Antibody design against the ThiS sulfur carrier

A glycine ends the ThiS chain, and it is here that this small protein carries sulfur for thiamine biosynthesis. The target is ThiS from an unclassified Elusimicrobiota bacterium, and the binder is an antibody Fv. All structures and outcomes are computed, with binding predicted from a modelled interface and never measured.

Target sequence: MKVKIILNGKPDEASERTTLSDLLAEKKIEVKKIACELNGTIVRRADYLKTQIKDGDQIEILQMIGGG

Starting antibody: VH: QVQLVQSGAEVKKPGSSVKVSCKASGGNVIILALSWVRQAPGQGLEWMGGINFLEETINYAQKFQGRVTITADESTSTAYMELSSLRSEDTAVYYCARIEFVRRGKILYMTGAMDIWGQGTTVTVSS VL: QSALTQPASVSASPGQSITISCTGTSSDIGKHYSVSWYQQHPGKAPKLLIFDDSKRPSGVSHRFSGSKSGNTASLTISGLQAEDEADYYCSSMTSNGKFVFGTGTKVTVL

The two are predicted to dock like this:
């Protein structure tokens, strides 16, 4: 079963019960230098494993700038 | 809207430890990073360390390396700073402060600014 | 990492302008790291006045302005008012993803 999402402004899909962590791994996205915005809210990296992707979710992958 | 509420004043003996809490409340804004800053009586602000929840990193000022431990309990939206081996010169007000992040297009930018401060926690170390 | 250098005190009469310097090194301000400025009244937590060298948060008076050149940042307070009497601190990030504060400046309104 697939759910429909918007990833970086483009239609995409994921398997039912896919987490944000699973989605990033499937897309081969290196998590160390990015942030995820889910439906307008930044998701902490610690929450990726427990964040279920739902039908209609809007996900933006952002580049992180700043730090030391 | 977002507030940082710290634990109450403490009186400690030299050689002991203190653990100060900083709880975020109000609003729907996720806190992405916090700093700990202290101020001894009549003295300036001194950065002690900070935690970045987004990168999952903790940094300490060299002066406090080995004596300070920063932790967090995300289920209660509470961060902690523990300072060990207390001395009289550790008498100070201890602050937690939120580090500001802004989004600019596809970039999430850490501004380096501490835009929300806790009320401060007075720690007195008496010999 | 040494504290950023600020003058210990500055004073002026109401309505005048003052400038507070904040001098660092090539390891902090000189590496083009952003500078922030904070105001602190006695017994109160610091309040952010300036971030990103020159930007004001919402609700901060246009009387406060910031600038930066080389290893030195400056905070200017124009139209000095009694309520501006406070301590002022600059801060910068360093090369290690760490922060440093300035030594602080006491502003006295005569």
């Amino acid at each position: 079963m697939k759910v429909k999402i918007i990833l970086n402004g483009k239609p995409d899909e994921a398997s039912e019960r896919t987490t944000l962590s699973d989605l990033l791994a499937e897309k081969k996205i290196e998590v160390k230098k990015i942030a995820c915005e889910l439906n307008g809210t930044i998701v902490r990296r610690a929450d990726y494993l427990k964040t279920q992707i739902k039908d209609g979710d809007q996900i933006e992958i952002l580049q992180m700038i700043g730090g030391g | 809207q977002v507030q940082l509420v710290q634990s109450g004043a403490e009186v400690k003996k030299p050689g002991s430890s203190v653990k100060v809490s900083c709880k975020a409340s109000g609003g729907n804004v996720i806190i992405l990073a916090l700093s700990w800053v202290r101020q001894a009586p009549g003295q300036g602000l001194e950065w002690m360390g900070g935690i970045n929840f987004l990168e999952e990193t903790i940094n300490y000022a060299q002066k406090f390396q080995g004596r300070v431990t920063i932790t967090a309990d995300e289920s209660t939206s509470t961060a902690y700073m523990e300072l060990s081996s207390l001395r009289s010169e550790d008498t100070a007000v201890y602050y937690c402060a939120r580090i500001e992040f802004v989004r600019r297009g596809k970039i999430l930018y850490m501004t380096g600014a501490m835009d929300i401060w806790g009320q401060g926690t007075t720690v007195t170390v008496s010999s | 990492q040494s504290a950023l250098t600020q003058p210990a005190s500055v004073s002026a009469s109401p309505g005048q302008s003052i400038t507070i310097s904040c001098t660092g090194t090539s390891s902090d301000i000189g590496k083009h790291y952003s500078v922030s400025w904070y105001q602190q009244h006695p017994g109160k937590a610091p309040k952010l006045l300036i971030f990103d060298d020159s930007k004001r948060p919402s609700g901060v008076s246009h009387r406060f302005s910031g600038s930066k050149s080389g290893n030195t940042a400056s905070l200017t307070i124009s139209g000095l008012q009694a309520e501006d009497e406070a301590d002022y601190y600059c801060s910068s990030m360093t090369s290690n993803g760490k922060f440093v504060f300035g030594t602080g400046t006491k502003v006295t309104v005569l």

Numbering runs sequentially along each chain. In the starting model, heavy-chain CDR-H3 hydrogen-bonds to the backbone of target Gln63 and Ile65, in the strand leading to the glycine tail, and pairs with target Glu37 and Glu60. CDR-H1 and CDR-H2 gather around target Arg44, with CDR-H2 also reaching Arg45 and Met64. The light chain meets the tail at Gly67. The starting design serves as the current lead until a step outperforms it.

The first step combines heavy-chain E56D, R103I and Y109D with light-chain Y33P, and predicted affinity holds level. Heavy-chain Ile103 still lies against target Leu62 but gives up the arginine's salt bridges to Glu37 and Glu60. The shorter heavy-chain Asp56 loses target Arg45, while Asp109 stays on target Ile65, and light-chain Pro33 makes no lasting contact. The salt bridges appear dispensable in this combination. The lead is unchanged.

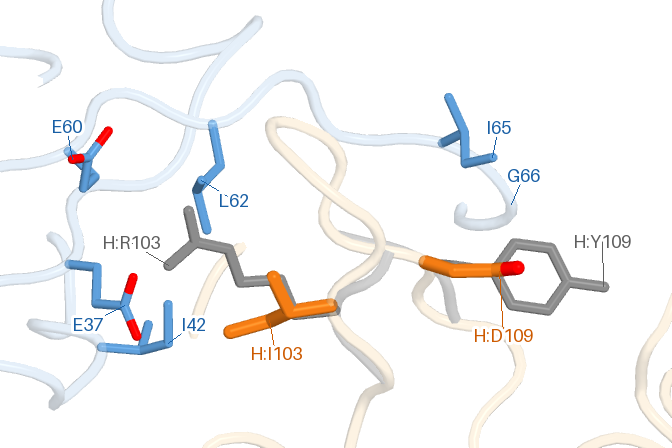
Heavy-chain R103I and Y109D with target Glu37, Glu60, Leu62 and Ile65, showing old side chains in gray, new ones in orange and the target in blue. Dashes in these pictures mark polar contacts in a single prediction; some don't hold up in repeat predictions, and the text doesn't count them.

With heavy-chain I107K and L108K, the antibody is predicted to bind far worse. No reliable complex emerges. In the lead, these CDR-H3 residues cover target Ile42, Leu62 and Ile65, and heavy-chain Leu108 bonds to the strand's backbone. Placing charges on this nonpolar surface is probably costly, though neither lysine is tested alone.

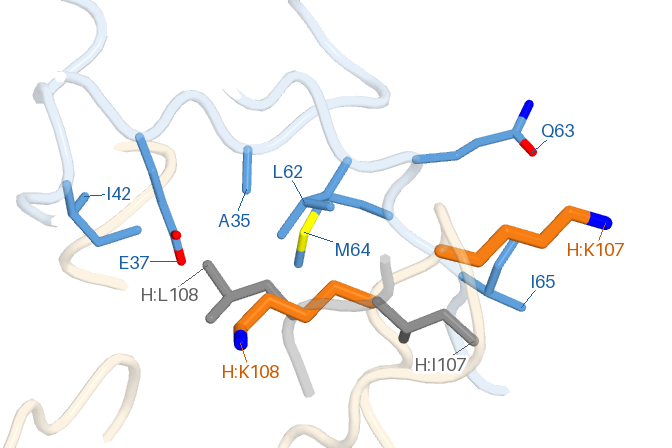
Heavy-chain I107K and L108K with target Ile42, Leu62, Gln63 and Ile65.

Heavy-chain L54Y with R103I underperforms heavily in silico. The model cannot place this variant with confidence. R103I was tolerated in the first step, so suspicion falls on the tyrosine: heavy-chain Leu54 of CDR-H2 nestles against target Ala35 and Met64, where an aromatic ring may not fit.

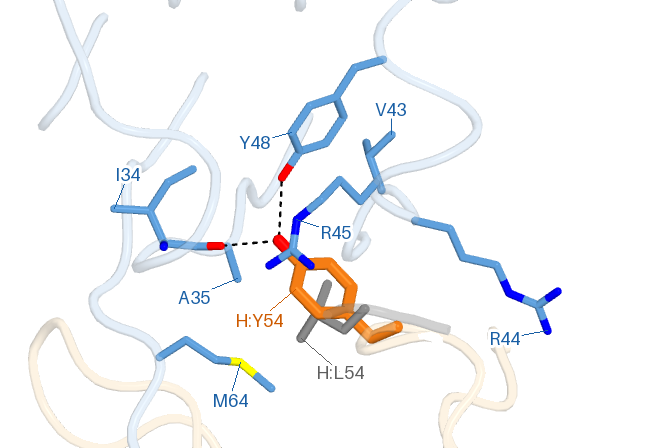
Heavy-chain L54Y with target Ala35, Arg45 and Met64.

Heavy-chain G105S and I107Y are predicted to be harmless. Ser105 only grazes target Leu62, as the glycine did, and Tyr107 extends its packing from target Ile65 to Gln63. Elsewhere, heavy-chain Lys106 loses its salt bridge and Met110 its backbone bond. Position 107 seems to have room for a ring, but the pair is not kept.

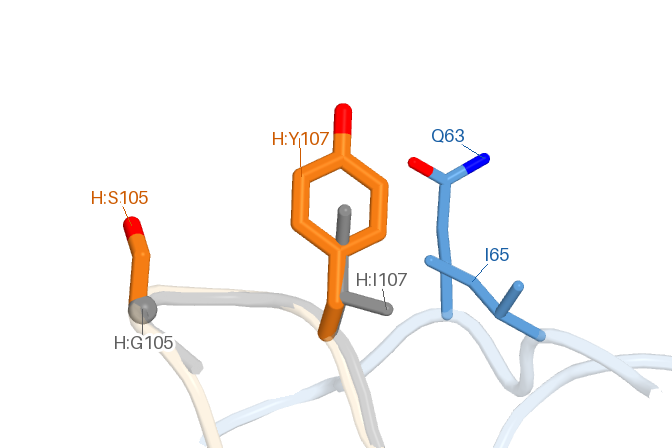
Heavy-chain G105S and I107Y with target Gln63 and Ile65.

Predicted affinity increases with heavy-chain L54I and M110D. Ile54 reproduces the leucine's contacts. Asp110 in CDR-H3 keeps the backbone pairing with target Ile65 and extends it to Gly67. Hydrogen bonds also appear from heavy-chain Tyr109 to target Gly68, light-chain Ser34 to target Gly67, and heavy-chain Phe53 to target Arg45. Glycines offer only backbone to hold, so a better-secured tail is a plausible explanation. This becomes the current lead.

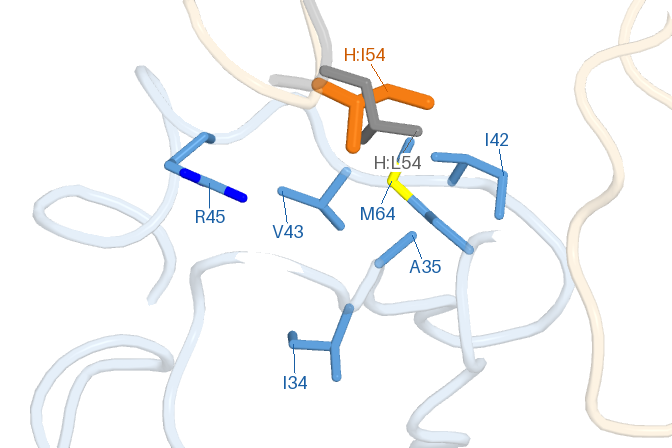
Heavy-chain L54I with target Ala35, Arg45 and Met64.

Heavy-chain I54M and Y109P together rank far worse. No dependable binding mode is found. Methionine is longer than the isoleucine that sat against target Ala35 and Met64. Proline removes the tyrosine's contacts with target Ile65 and Gly68 and constrains the backbone between residues that pair with the target strand. Either could be responsible.

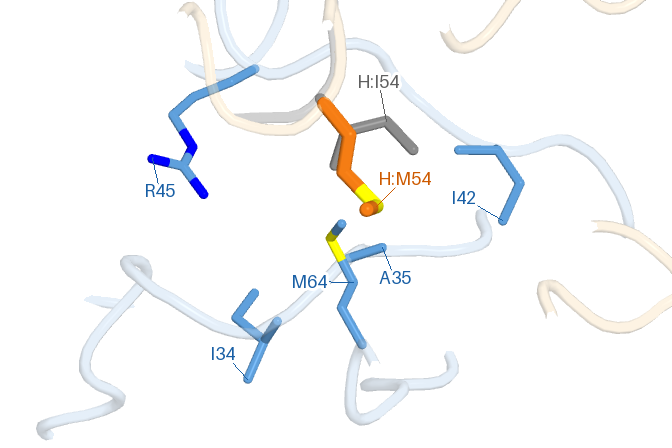
Heavy-chain I54M, laid onto the earlier design's pose, with target Ala35, Arg45 and Met64.

Heavy-chain I54L with R103K leaves predicted affinity about the same. Leu54 makes the same contacts as isoleucine, and Lys103 retains target Glu37 and Leu62 while losing Glu60. Since the leucine returns without an evident penalty, M110D is the likelier source of the earlier gain, although the lysine clouds the comparison. The current lead keeps Ile54 and Arg103.

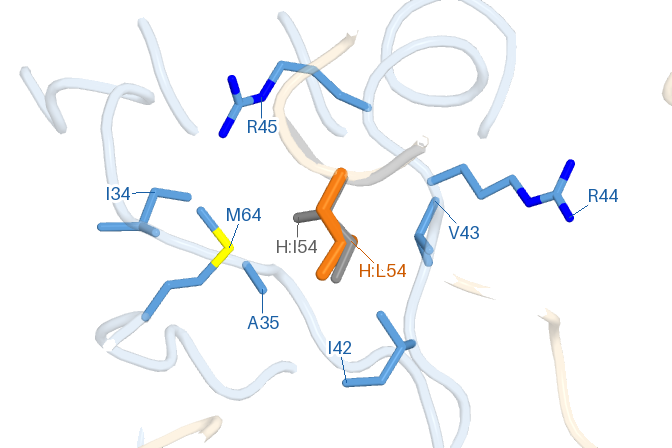
Heavy-chain I54L with target Ala35, Arg45 and Met64.

The CDR-H2 pair of heavy-chain F53Q and E55D ranks level with the lead. Gln53 still rests on target Arg44 and bonds to the Arg45 backbone, and Asp55 remains against target Met64. Backbone bonds to target Gly67 disappear without apparent cost, so they cannot be the whole story of the earlier gain. Neither replacement is retained.

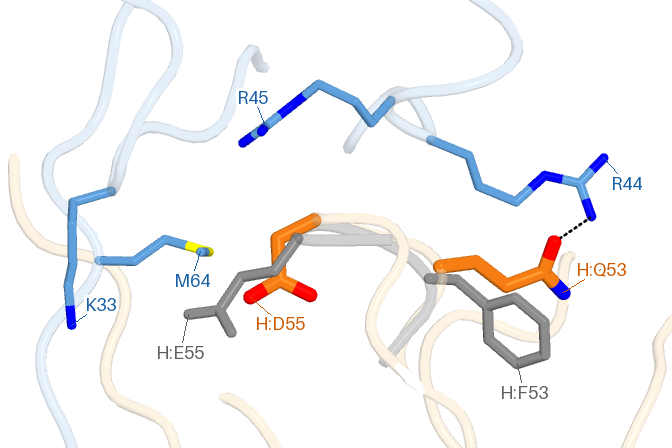
Heavy-chain F53Q and E55D with target Arg44, Arg45 and Met64.

Predicted affinity decreases with heavy-chain E56P and D110I. Pro56 still touches target Arg45. Ile110 keeps the backbone bond to target Ile65 but trades the one to Gly67 for packing against Gly66. A small polar residue may suit the tail better than a hydrophobic one, consistent with the step from methionine to aspartate, though the proline could also strain CDR-H2.

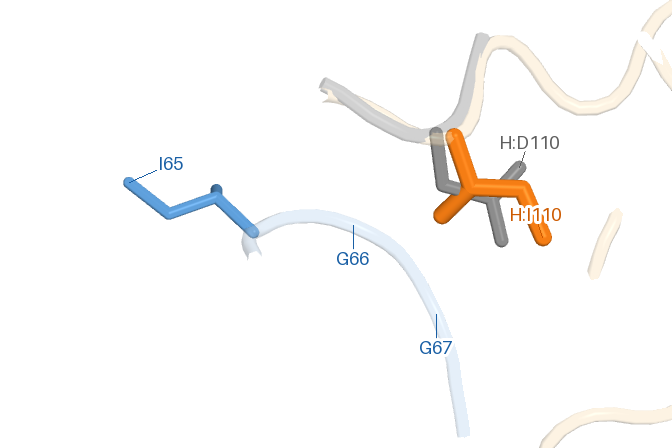
Heavy-chain D110I with target Ile65, Gly66 and Gly67.

Heavy-chain Y109R with light-chain Y33G neither outperforms nor underperforms in silico. Heavy-chain Arg109 lies on target Ile65 but lets go of Gly68, and light-chain Gly33 in CDR-L1 loses the tyrosine's contact with target Gly67. Heavy-chain Phe101 meanwhile gains target Met64. Neither tyrosine looks essential, and the lead stands.

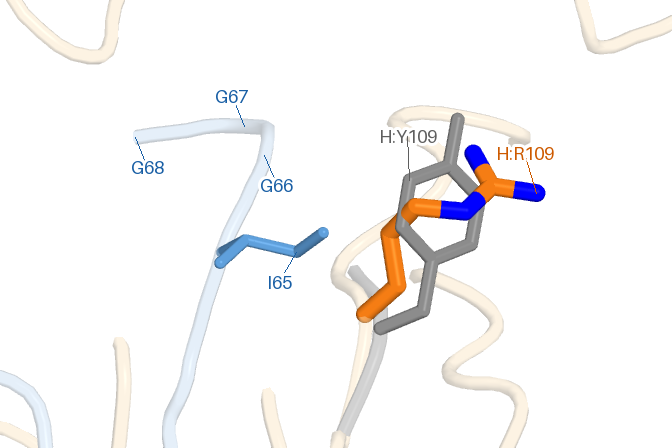
Heavy-chain Y109R with target Ile65 through Gly68.

Heavy-chain I31R and F53Q, joined by light-chain Y33E and S34E, are predicted to be harmful. Heavy-chain Arg31 sits against target Arg44, bringing like charges together, and loses the isoleucine's backbone bond to it. Heavy-chain Gln53, tolerated before, hydrogen-bonds to that arginine. Both light-chain glutamates lose hold of target Gly67, perhaps repelled by the nearby terminal carboxylate. The cost cannot be assigned to one replacement.

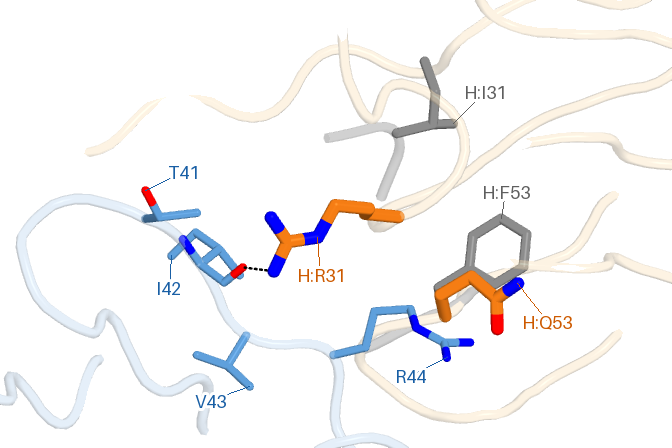
Heavy-chain I31R and F53Q with target Thr41 through Arg44.

With heavy-chain I30P and E55Y, the design is predicted to bind better. Pro30 in CDR-H1 touches target Thr41, where the isoleucine touched Arg44. Tyr55 keeps the glutamate's contact with target Met64, spreads over Gly67 and Gly68, and hydrogen-bonds to the Gly66 backbone. Heavy-chain Phe101 and Leu108 also close on target Met64, while framework Glu74 loses its salt bridge to target Arg44. A flat ring suits a stretch without side chains and may explain the gain, though the proline could contribute. Both enter the current lead.

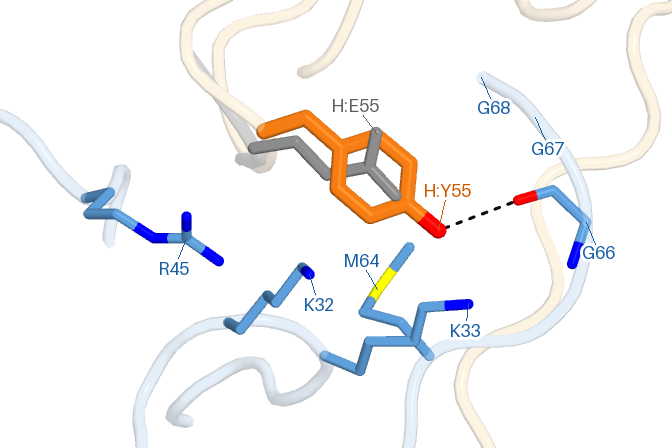
Heavy-chain E55Y with target Met64 and Gly66 through Gly68.

Heavy-chain P30A with G105L ranks worse. Ala30 loses target Thr41, and the backbone bond between heavy-chain Phe53 and target Arg45 goes too. Leu105, despite its size, still only skims target Leu62. Proline may help shape CDR-H1, or the CDR-H3 loop may accept glycine and serine more readily than leucine.

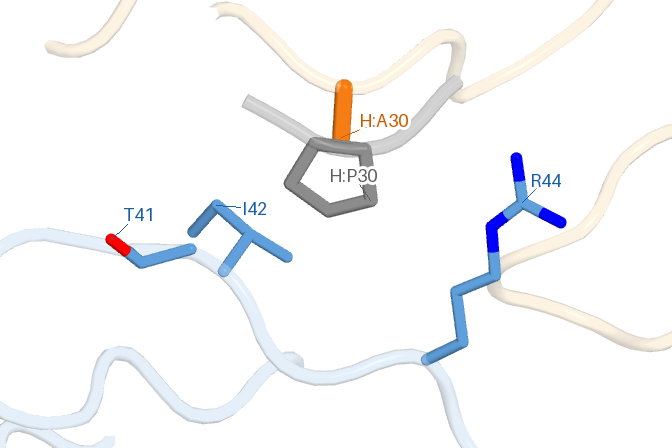
Heavy-chain P30A with target Thr41, Ile42 and Arg44.

Heavy-chain Y109K and light-chain F99T are predicted to be helpful. Heavy-chain Lys109 lies against target Ile65 as the tyrosine did, and light-chain position 99 in CDR-L3 has no lasting target contact before or after. Heavy-chain Glu74 regains its salt bridge to target Arg44, but the contacts at the replaced positions do not explain the gain. Both replacements are carried forward.

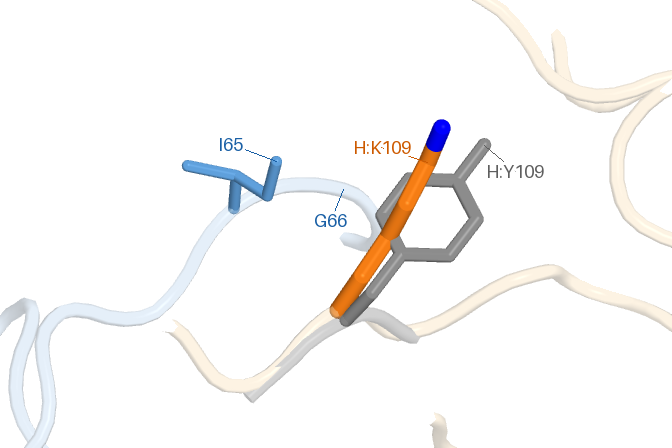
Heavy-chain Y109K with target Ile65 and Gly66.

Predicted affinity decreases sharply with heavy-chain L108T and light-chain M93D. Heavy-chain Thr108 keeps the leucine's backbone bonds and still touches target Ile42, Leu62 and Met64, but a smaller, polar side chain presumably covers them less well. Light-chain Asp93 in CDR-L3 nearly loses target Gly67 and brings a negative charge toward the target's C-terminus. Either or both may matter.

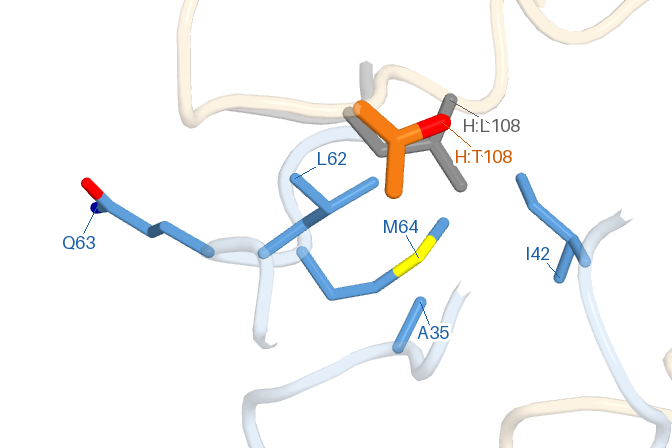
Heavy-chain L108T with target Ile42, Leu62 and Met64.

Heavy-chain Y55P with R103E is predicted to bind much worse. The model settles on no trustworthy complex. Proline removes the ring that covered target Met64 and the tail, while glutamate puts an acid where arginine paired with target Glu37. Since isoleucine was tolerated at heavy-chain 103, any harm there more likely comes from repulsion than from the missing salt bridge.

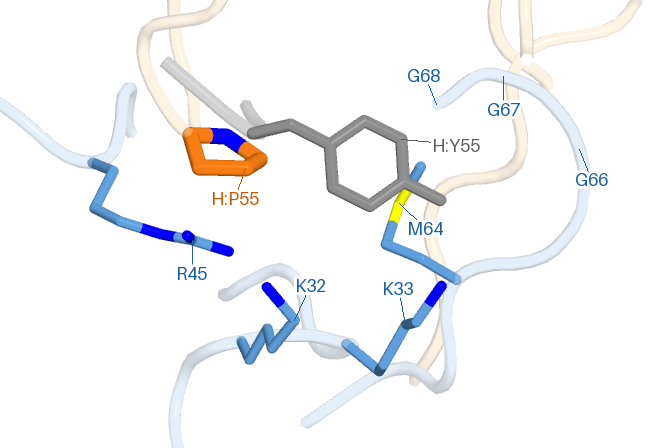
Heavy-chain Y55P, laid onto the earlier design's pose, with target Met64 and Gly66 through Gly68.

Heavy-chain V29G, F53Y, R103K and K106R together outperform the current lead in silico. Arg106 in CDR-H3 keeps the lysine's salt bridge to target Glu60 and backbone bond to Gln63, adds packing on Leu62 and Asn8, and hydrogen-bonds to the Asn8 backbone. Lys103 holds target Glu37, and Tyr53 repeats the phenylalanine's contacts. Gly29 brushes target Thr41 as heavy-chain Pro30 shifts to target Arg44. The arginine's broader reach is an appealing explanation, but it is not isolated. All are kept.

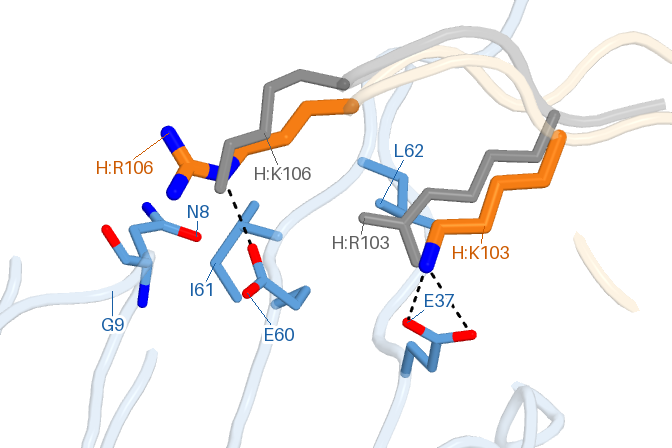
Heavy-chain K106R and R103K with target Asn8, Glu37, Glu60 and Leu62.

This design is the best overall, ranking far better than the start with a confidently predicted interface. It carries heavy-chain V29G, I30P, F53Y, L54I, E55Y, R103K, K106R, Y109K and M110D, plus light-chain F99T.

Final antibody: VH: QVQLVQSGAEVKKPGSSVKVSCKASGGNGPILALSWVRQAPGQGLEWMGGINYIYETINYAQKFQGRVTITADESTSTAYMELSSLRSEDTAVYYCARIEFVKRGRILKDTGAMDIWGQGTTVTVSS VL: QSALTQPASVSASPGQSITISCTGTSSDIGKHYSVSWYQQHPGKAPKLLIFDDSKRPSGVSHRFSGSKSGNTASLTISGLQAEDEADYYCSSMTSNGKTVFGTGTKVTVL

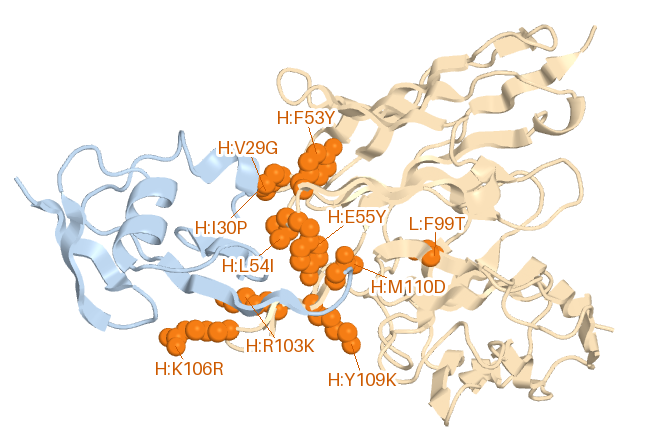
The whole final complex, with the target in pale blue, the binder in pale orange and side chains that differ from the start as orange spheres.

The predictions favor a binder that pairs its backbone with target Gln63 and Ile65 and covers the nonpolar surface around them. That means leucine at heavy-chain 108 over target Ile42, Leu62 and Met64, leucine or isoleucine at heavy-chain 54 against target Ala35 and Met64, and isoleucine or tyrosine at heavy-chain 107. Along the glycine tail, the best-ranked designs have tyrosine at heavy-chain 55, aspartate at heavy-chain 110 and methionine at light-chain 93. Basic residues at heavy-chain 103 and 106 complement target Glu37 and Glu60, though the charge at 103 appears optional. Heavy-chain 53 and 109 accept varied side chains.

The predictions disfavor combinations that put charged or small polar residues at heavy-chain 108, longer or aromatic ones at 54, or proline at 55, 56 or 109. They also argue against acids facing target Glu37, acids at the light-chain contacts with the tail, and arginine at heavy-chain 31 beside target Arg44. Because every step changes several residues, each preference remains an inference.